The target is the RNase adapter protein RapZ from Klosneuvirinae, or possibly one domain of it.

Target sequence: MDNNYILNIERELTILTWGKSSRKFKPNESQKNFSVGMISILDYGLNLKKINGKNHELQNLIMSDKSFIQTIKSIVLEIEKNNYNTISICCDQGRHRSVAVAEIIKKIYYPQTNIKHLDL

Starting minibinder sequence: MSKKEEKKIEKTTLKLLKNVKDFYKEIKKDRKEKGKKDEKDDEKLEKLKRLLAIIVSEIIKELAKEQEKEEKKKQ

Modelled complex:
Amino acid sequence: MDNNYILNIERELTILTWGKSSRKFKPNESQKNFSVGMISILDYGLNLKKINGKNHELQNLIMSDKSFIQTIKSIVLEIEKNNYNTISICCDQGRHRSVAVAEIIKKIYYPQTNIKHLDL
Amino acid sequence: MSKKEEKKIEKTTLKLLKNVKDFYKEIKKDRKEKGKKDEKDDEKLEKLKRLLAIIVSEIIKELAKEQEKEEKKKQ
């Protein structure tokens, strides 16, 4: 297999999102886990109890955080460098940050992604 | 890097930038449907759109750099 570092936008990626409050270890089928719990979601006016990471306003908040750029860059680069097809992304509860990052990765980088939100 | 690889990188870059554009169209549509239209919010959205475009470009550049390293190893 050639080490091709050209981004494969047609990659059939699977992303499993999960929360550390629900389990100790990444899902077995995940080739690599990424923690995004360092992203801040402090905001005025968002009711986190009533929304999850599919909410566009929460996604905007997450993208505004200074940690987001390095997070998304690291994930996409590692996927291509290691030719991953199944990854997992976690945060504390598995409802907000991990869900949002997974949805954004699908929307921009890998439209053929199948996302499974395990703790949503 | 071959001409075929350069054309694929260019095509991929254009697709990723289109995806950024489409993503922000969805966000603007959702905010309009929810009645959350604010002039400062439009400025924030344009800034975030530009930020995502920069991230796309940086990722493409880093991958091209890694590809050239691999090609040198095969020589």

All structures and changes in binding described here were predicted by computation, and none was confirmed by measurement.

The first variant carried K15R. In the starting design, which served as the initial reference, Lys15 of the binder's first helix lay against the target's Ile9 and formed a salt bridge with its Glu10. For predicted binding, the edit was inconsequential. Arg15 kept both contacts, probably because either residue offers a long stem ending in a positive charge. Elsewhere, the binder's Asp30 gained a hydrogen bond to the target's His56. The edit was not kept.

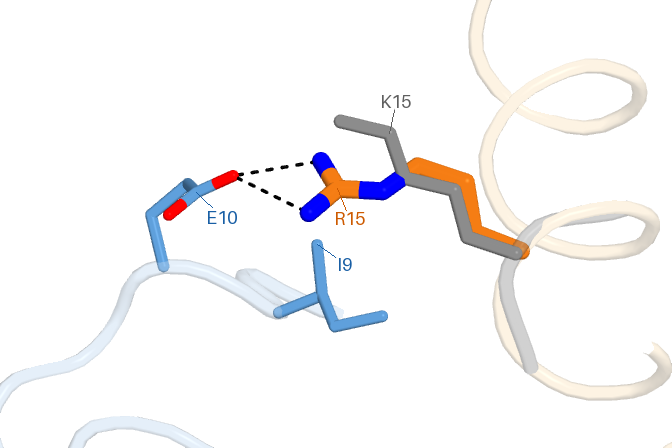
K15R beside the target's Ile9 and Glu10, with the old side chain gray, the new one orange and target residues blue. In every panel, a dashed line is a polar contact in that particular model; the description keeps to bonds found in a majority of the models.

E66M changed the binder's second helix, where Glu66 touched the target's Tyr5 and made a salt bridge with its Lys81. With this edit, the computed verdict was improvement, and the variant became the reference. Met66 gave up the salt bridge but still packed against both residues. An exposed ion pair is often worth little, and a less polar side chain may have suited the tyrosine ring and the lysine's hydrocarbon stem better. The Asp30 hydrogen bond appeared here too, though it had brought no gain with K15R.

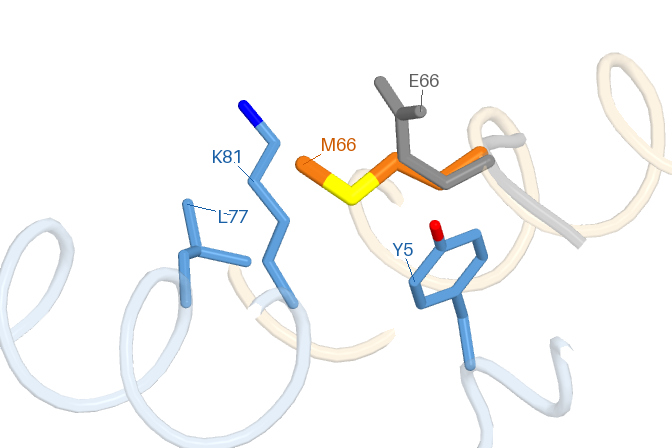
E66M with the target's Tyr5, Leu77 and Lys81.

L52Q+I55L altered the middle of the second helix. Leu52 had rested on the target's Met63 and Ile108, and Ile55 on its Phe68 and Ile69. As modeled, the pair enhanced binding, and both edits joined E66M in the reference. Gln52 left Ile108 but stayed against Met63 and hydrogen-bonded to its backbone, while Leu55 reached Ile69, Ile72 and Lys73. The binder's Tyr24 also settled against Met63. Satisfying a backbone polar group could explain the gain, as could better packing, and this variant alone could not separate the two.

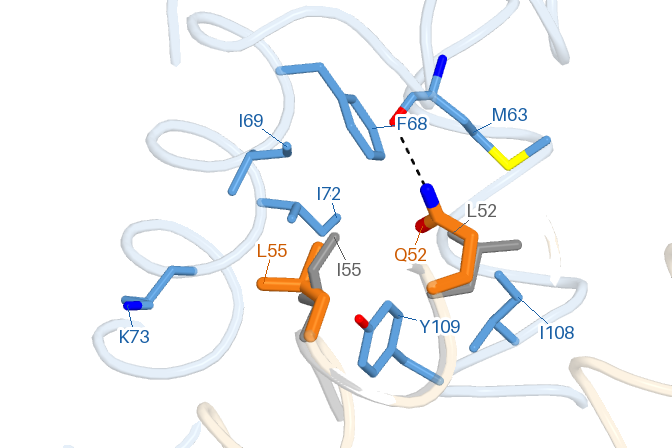
L52Q+I55L with the target's Met63, Phe68, Ile69, Ile72, Lys73, Ile108 and Tyr109.

K15R was then tried on the new reference, in which Lys15 still met the target's Ile9 and Glu10. Of the two designs, neither was predicted to be the better binder. Arginine again reproduced the packing and the salt bridge, apparently adding nothing that lysine did not supply, and Lys15 stayed.

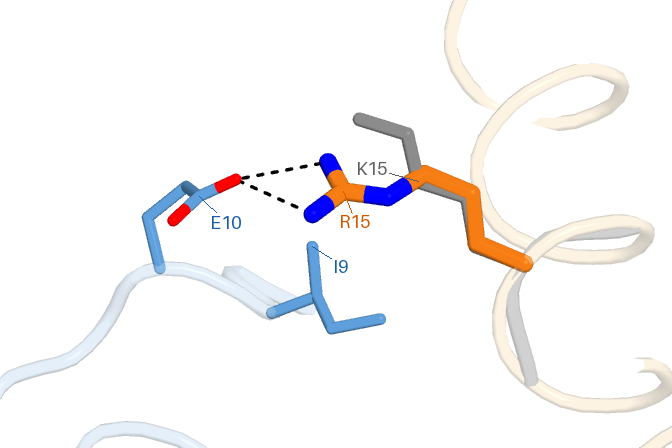
K15R with the target's Ile9 and Glu10.

Y24S+Q67L edited both helices. Tyr24 had hydrogen-bonded to the target's Asn60 and leaned on its Met63, while Gln67 had hydrogen-bonded to the backbone of the target's Tyr5. For predicted binding, the pair was very harmful and was discarded. The variant could not be placed reliably on the target, so its contacts were unknown. Serine is much shorter than tyrosine, and a leucine side chain cannot form hydrogen bonds. Either edit, or both, could have been responsible.

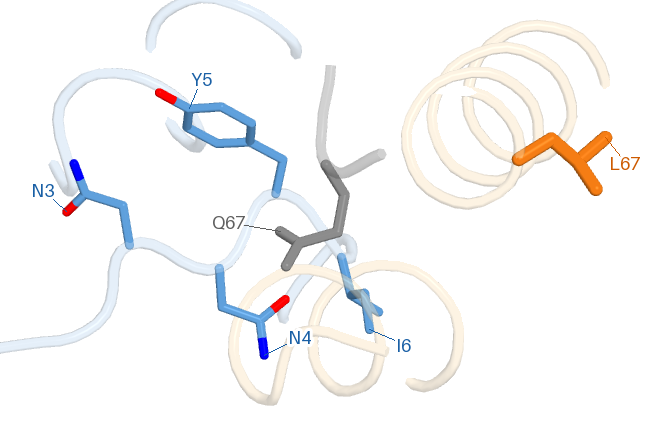
Q67L laid onto the earlier design's pose, with the target's Asn3, Asn4, Tyr5 and Ile6.

K15R+L16A combined the arginine edit, beside the target's Ile9 and Glu10, with a shortening of Leu16, which had packed against the target's Leu7, Ile9 and Tyr109. The computed verdict was no change, and the reference stood. Arg15 held the usual contacts, whereas Ala16 only grazed Ile9 and Ile108. Losing that much nonpolar contact might have been costly, and the contacts did not explain why it was tolerated.

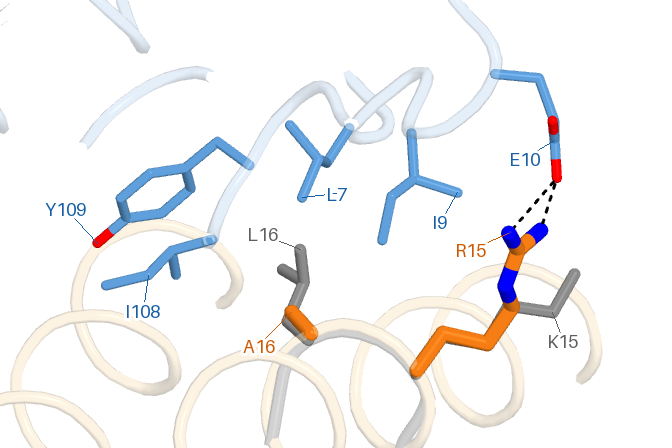
K15R+L16A with the target's Leu7, Ile9, Glu10, Ile108 and Tyr109.

N19F replaced a first-helix asparagine that had touched the target's Ile108 and hydrogen-bonded to its backbone. In the model, this edit severely impaired binding, and it was dropped. No dependable bound arrangement emerged. Ile108 lies near the end of a target helix, where backbone carbonyls often lack partners. A phenyl ring could not take over the amide's hydrogen bond, and it may also have been too bulky for the site.

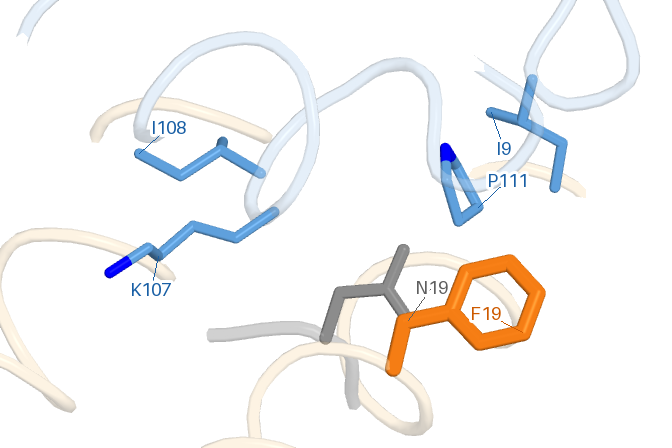
N19F with the target's Ile9, Lys107, Ile108 and Pro111.

K15R+E58D changed two charged residues, Lys15 paired with the target's Glu10 and Glu58 paired with its Lys73. Neither this variant nor the reference came out ahead in predicted binding, so the edits were not adopted. Arg15 preserved its salt bridge, but Asp58, one methylene shorter than glutamate, made no lasting contact with the target. The bridge to Lys73 therefore seemed to contribute little.

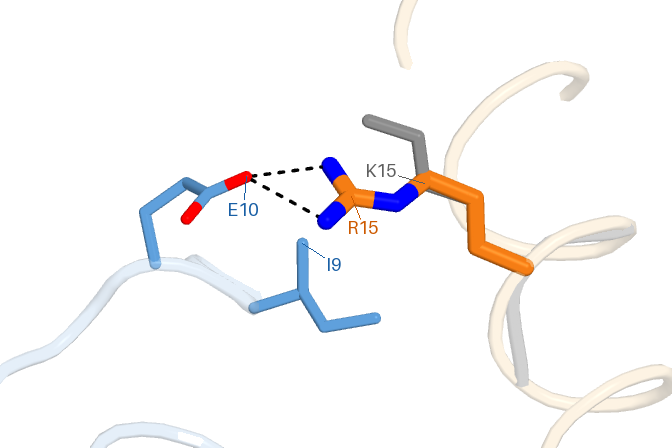
K15R with the target's Ile9 and Glu10.

L63N concerned a second-helix leucine nestled among the target's Tyr5, Leu7, Leu77 and Glu80. The edit was very harmful to predicted binding, and Leu63 was retained. The model gave no trustworthy position for the variant on the target. Leucine had bridged the target's N-terminal loop and one of its helices, and a polar amide would probably pay to shed its water in this largely nonpolar site. Asparagine is also a poorer helix former.

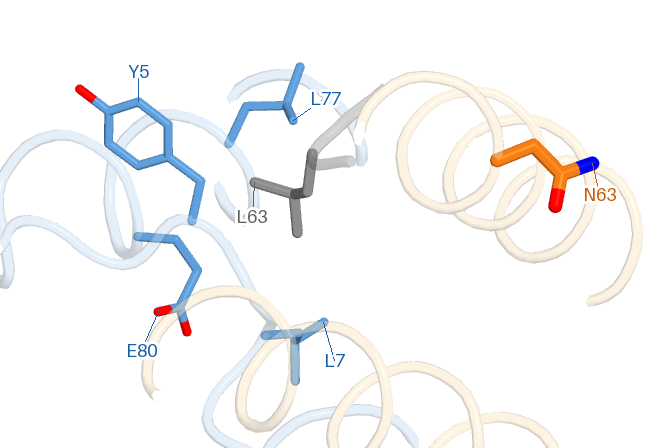
L63N laid onto the earlier design's pose, with the target's Tyr5, Leu7, Leu77 and Glu80.

K34Y+L48V involved Lys34, which only brushed the target's Asn55, and Leu48, which lay against its Ser64. With both introduced, the predicted verdict was no change, and neither was carried forward. Tyr34 found no consistent partner on the target, while Val48 touched Met63 as well as Ser64. Both positions appeared to lie at the margin of the interface, where the exact shape of a side chain tends to matter less.

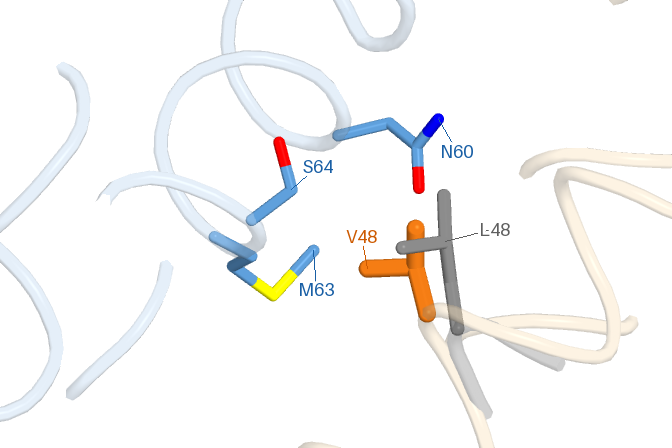
L48V with the target's Asn60, Met63 and Ser64.

K8T+M66K replaced Lys8, which had packed on the target's Ile6, and Met66, which had packed on its Tyr5 and Lys81. The modeled pair left binding about where it was, and the reference remained. Thr8 scarcely reached Ile6, Lys66 lay against Tyr5 and Leu77, and the binder's Leu16 lost touch with the target's Leu7. Unless the two edits offset each other, methionine itself was not required at position 66. It shares with lysine a long, flexible stem and the absence of negative charge, either of which might explain the earlier gain over glutamate.

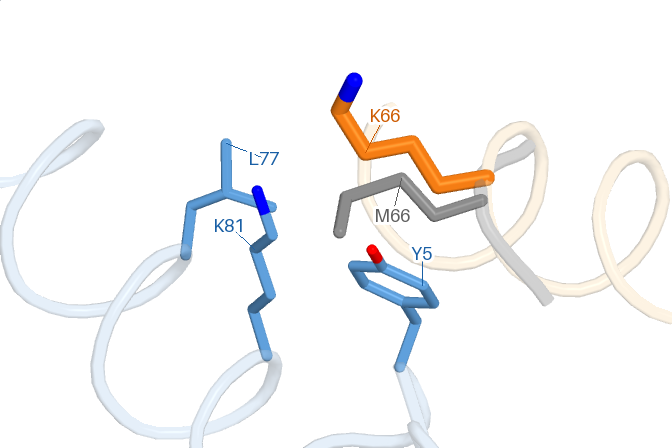
M66K with the target's Tyr5, Leu77 and Lys81.

F23L+I60V made two nonpolar side chains smaller. Phe23 had sat among the target's Met63, Ile104, Lys107 and Ile108, whereas Ile60 made only glancing contact with its Leu7. Between variant and reference, the prediction favored neither, and the edits were set aside. Leu23 lost Ile104 but kept the other contacts, and Val60 had no persistent target contact. Leucine evidently covered enough of this patch that an aromatic ring was not essential.

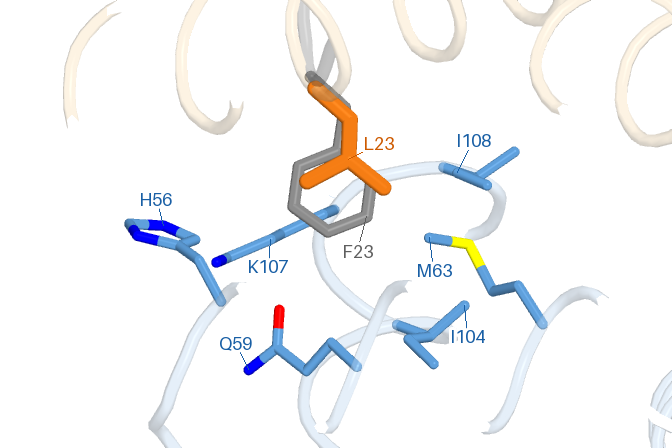
F23L with the target's His56, Gln59, Met63, Ile104, Lys107 and Ile108.

L16A was next tested alone, trimming the side chain that contacted the target's Leu7, Ile9 and Tyr109. For computed binding it was inconsequential, and Leu16 stayed. Ala16 again made only faint contact with Ile9 and Ile108. This suggested that Arg15 had not been masking a loss in the earlier pair, and that the surrounding residues could hold the first helix in place without the leucine.

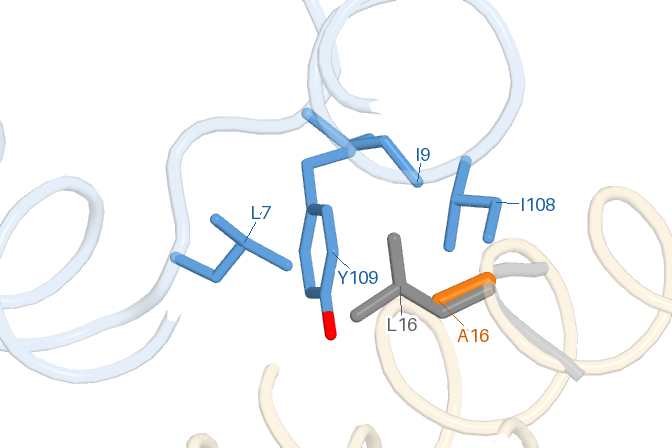
L16A with the target's Leu7, Ile9, Ile108 and Tyr109.

E58D was also tried by itself, shortening the glutamate that formed a salt bridge with the target's Lys73. The predicted verdict was no change, so Glu58 was kept. Asp58 again had no stable partner, while the binder's Glu62 now packed against Lys73 and its Arg31 against the target's Glu57. These small adjustments may have compensated, or the bridge may simply have been weak.

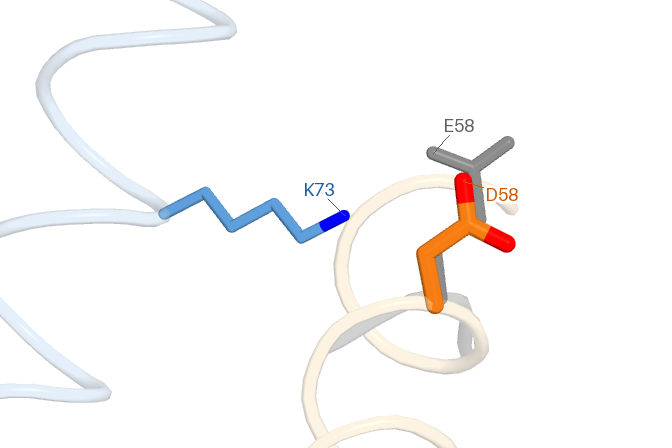
E58D with the target's Lys73.

D30N swapped an acid for its amide late in the first helix, where Asp30 had packed against the target's His56 and hydrogen-bonded to it. As modeled, the edit greatly impaired binding, and it was rejected. Asn30 still touched His56, but the hydrogen bond was gone. Since the two side chains are nearly the same size, the charge probably mattered, a carboxylate being a stronger acceptor for a histidine NH. The contacts did not fully account for so large a loss, however, because the starting design had also lacked this bond.

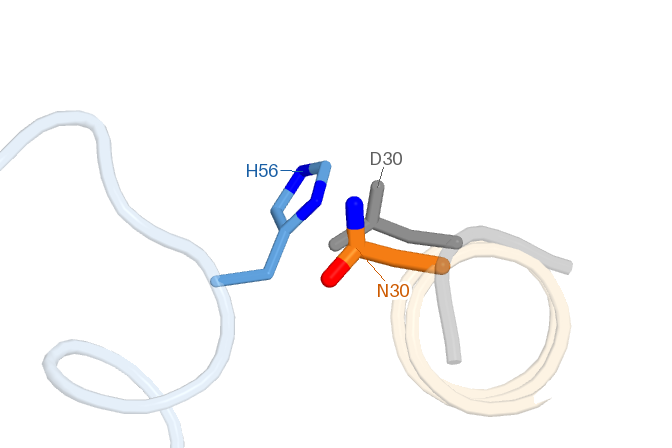
D30N with the target's His56.

L55I restored the starting residue at a position where Leu55 touched the target's Ile69, Ile72 and Lys73. Of the two designs, neither was the better binder by prediction, and Leu55 remained. Ile55 kept Ile69 and Lys73 but not Ile72, so either branched nonpolar residue seemed adequate. Because the variant retained Gln52, it also pointed to L52Q, with its backbone hydrogen bond, as the likely main source of the gain from L52Q+I55L.

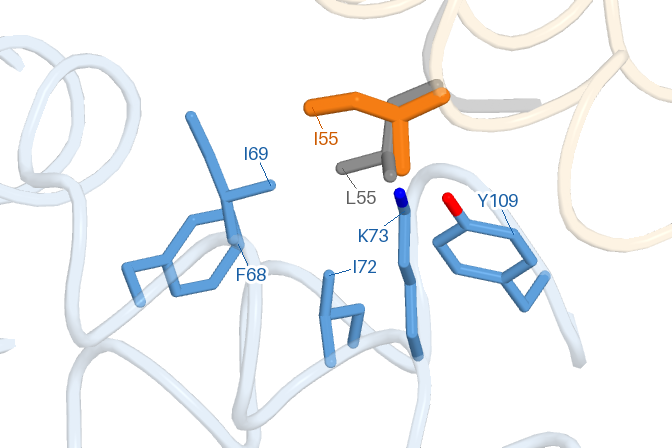
L55I with the target's Phe68, Ile69, Ile72, Lys73 and Tyr109.

E62D shortened a second-helix glutamate that rested on the target's Leu77. For predicted binding, the edit made no real difference and was not kept. Asp62 still reached Leu77, suggesting that the extra length was unnecessary. The binder's Gln67 lost its hydrogen bond to the backbone of the target's Tyr5 without evident cost. That hinted that Y24S might have been the more damaging half of Y24S+Q67L, although neither edit was tested alone.

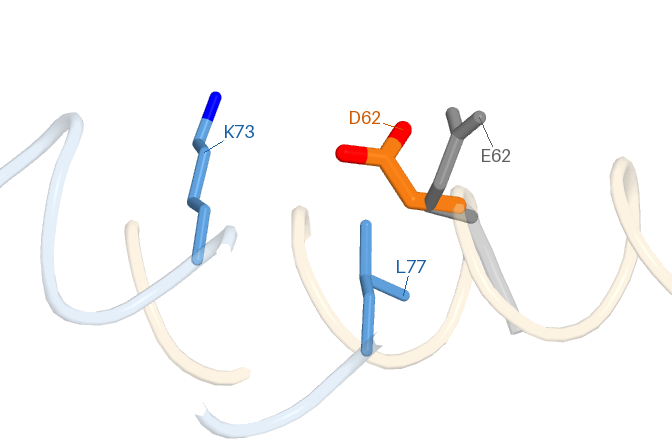
E62D with the target's Lys73 and Leu77.

The best design overall carried L52Q+I55L+E66M. It was predicted to bind far better than the starting design, with a confidently modeled interface.

Final sequence: MSKKEEKKIEKTTLKLLKNVKDFYKEIKKDRKEKGKKDEKDDEKLEKLKRLQAILVSEIIKELAKMQEKEEKKKQ

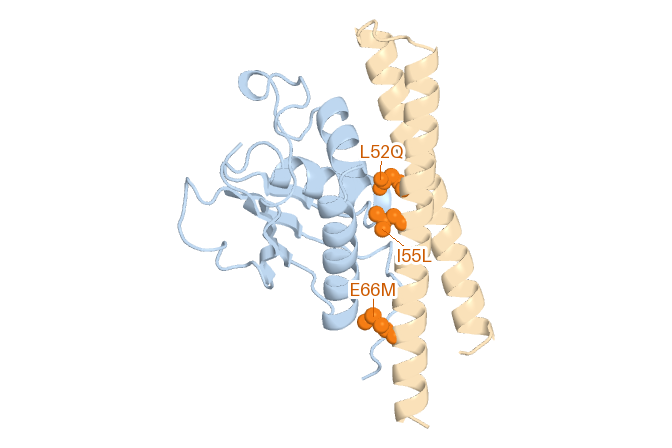
The whole final complex, with the target pale blue, the binder pale orange and the side chains that differ from the start shown as orange spheres.

Taken together, the predictions favored a binder that combined nonpolar packing with well-placed polar groups. The clearest requirements were a nonpolar residue such as leucine at position 63, against the target's Tyr5, Leu7 and Leu77; asparagine at 19, bonding to the backbone of the target's Ile108; and aspartate at 30, facing its His56. Glutamine was favored at 52, where it reached the backbone of the target's Met63. Position 66, beside the target's Tyr5, did better with methionine than with glutamate and appeared to accept lysine.

Other binder positions allowed more freedom in the models. Phenylalanine or leucine served at 23, leucine or isoleucine at 55, and lysine or arginine at 15, while shorter side chains at 16, 48, 58 and 62 brought neither gain nor loss. The predictions argued against a polar amide at 63, a bulky aromatic ring at 19, neutralizing Asp30, and replacing Tyr24 and Gln67 together with serine and leucine.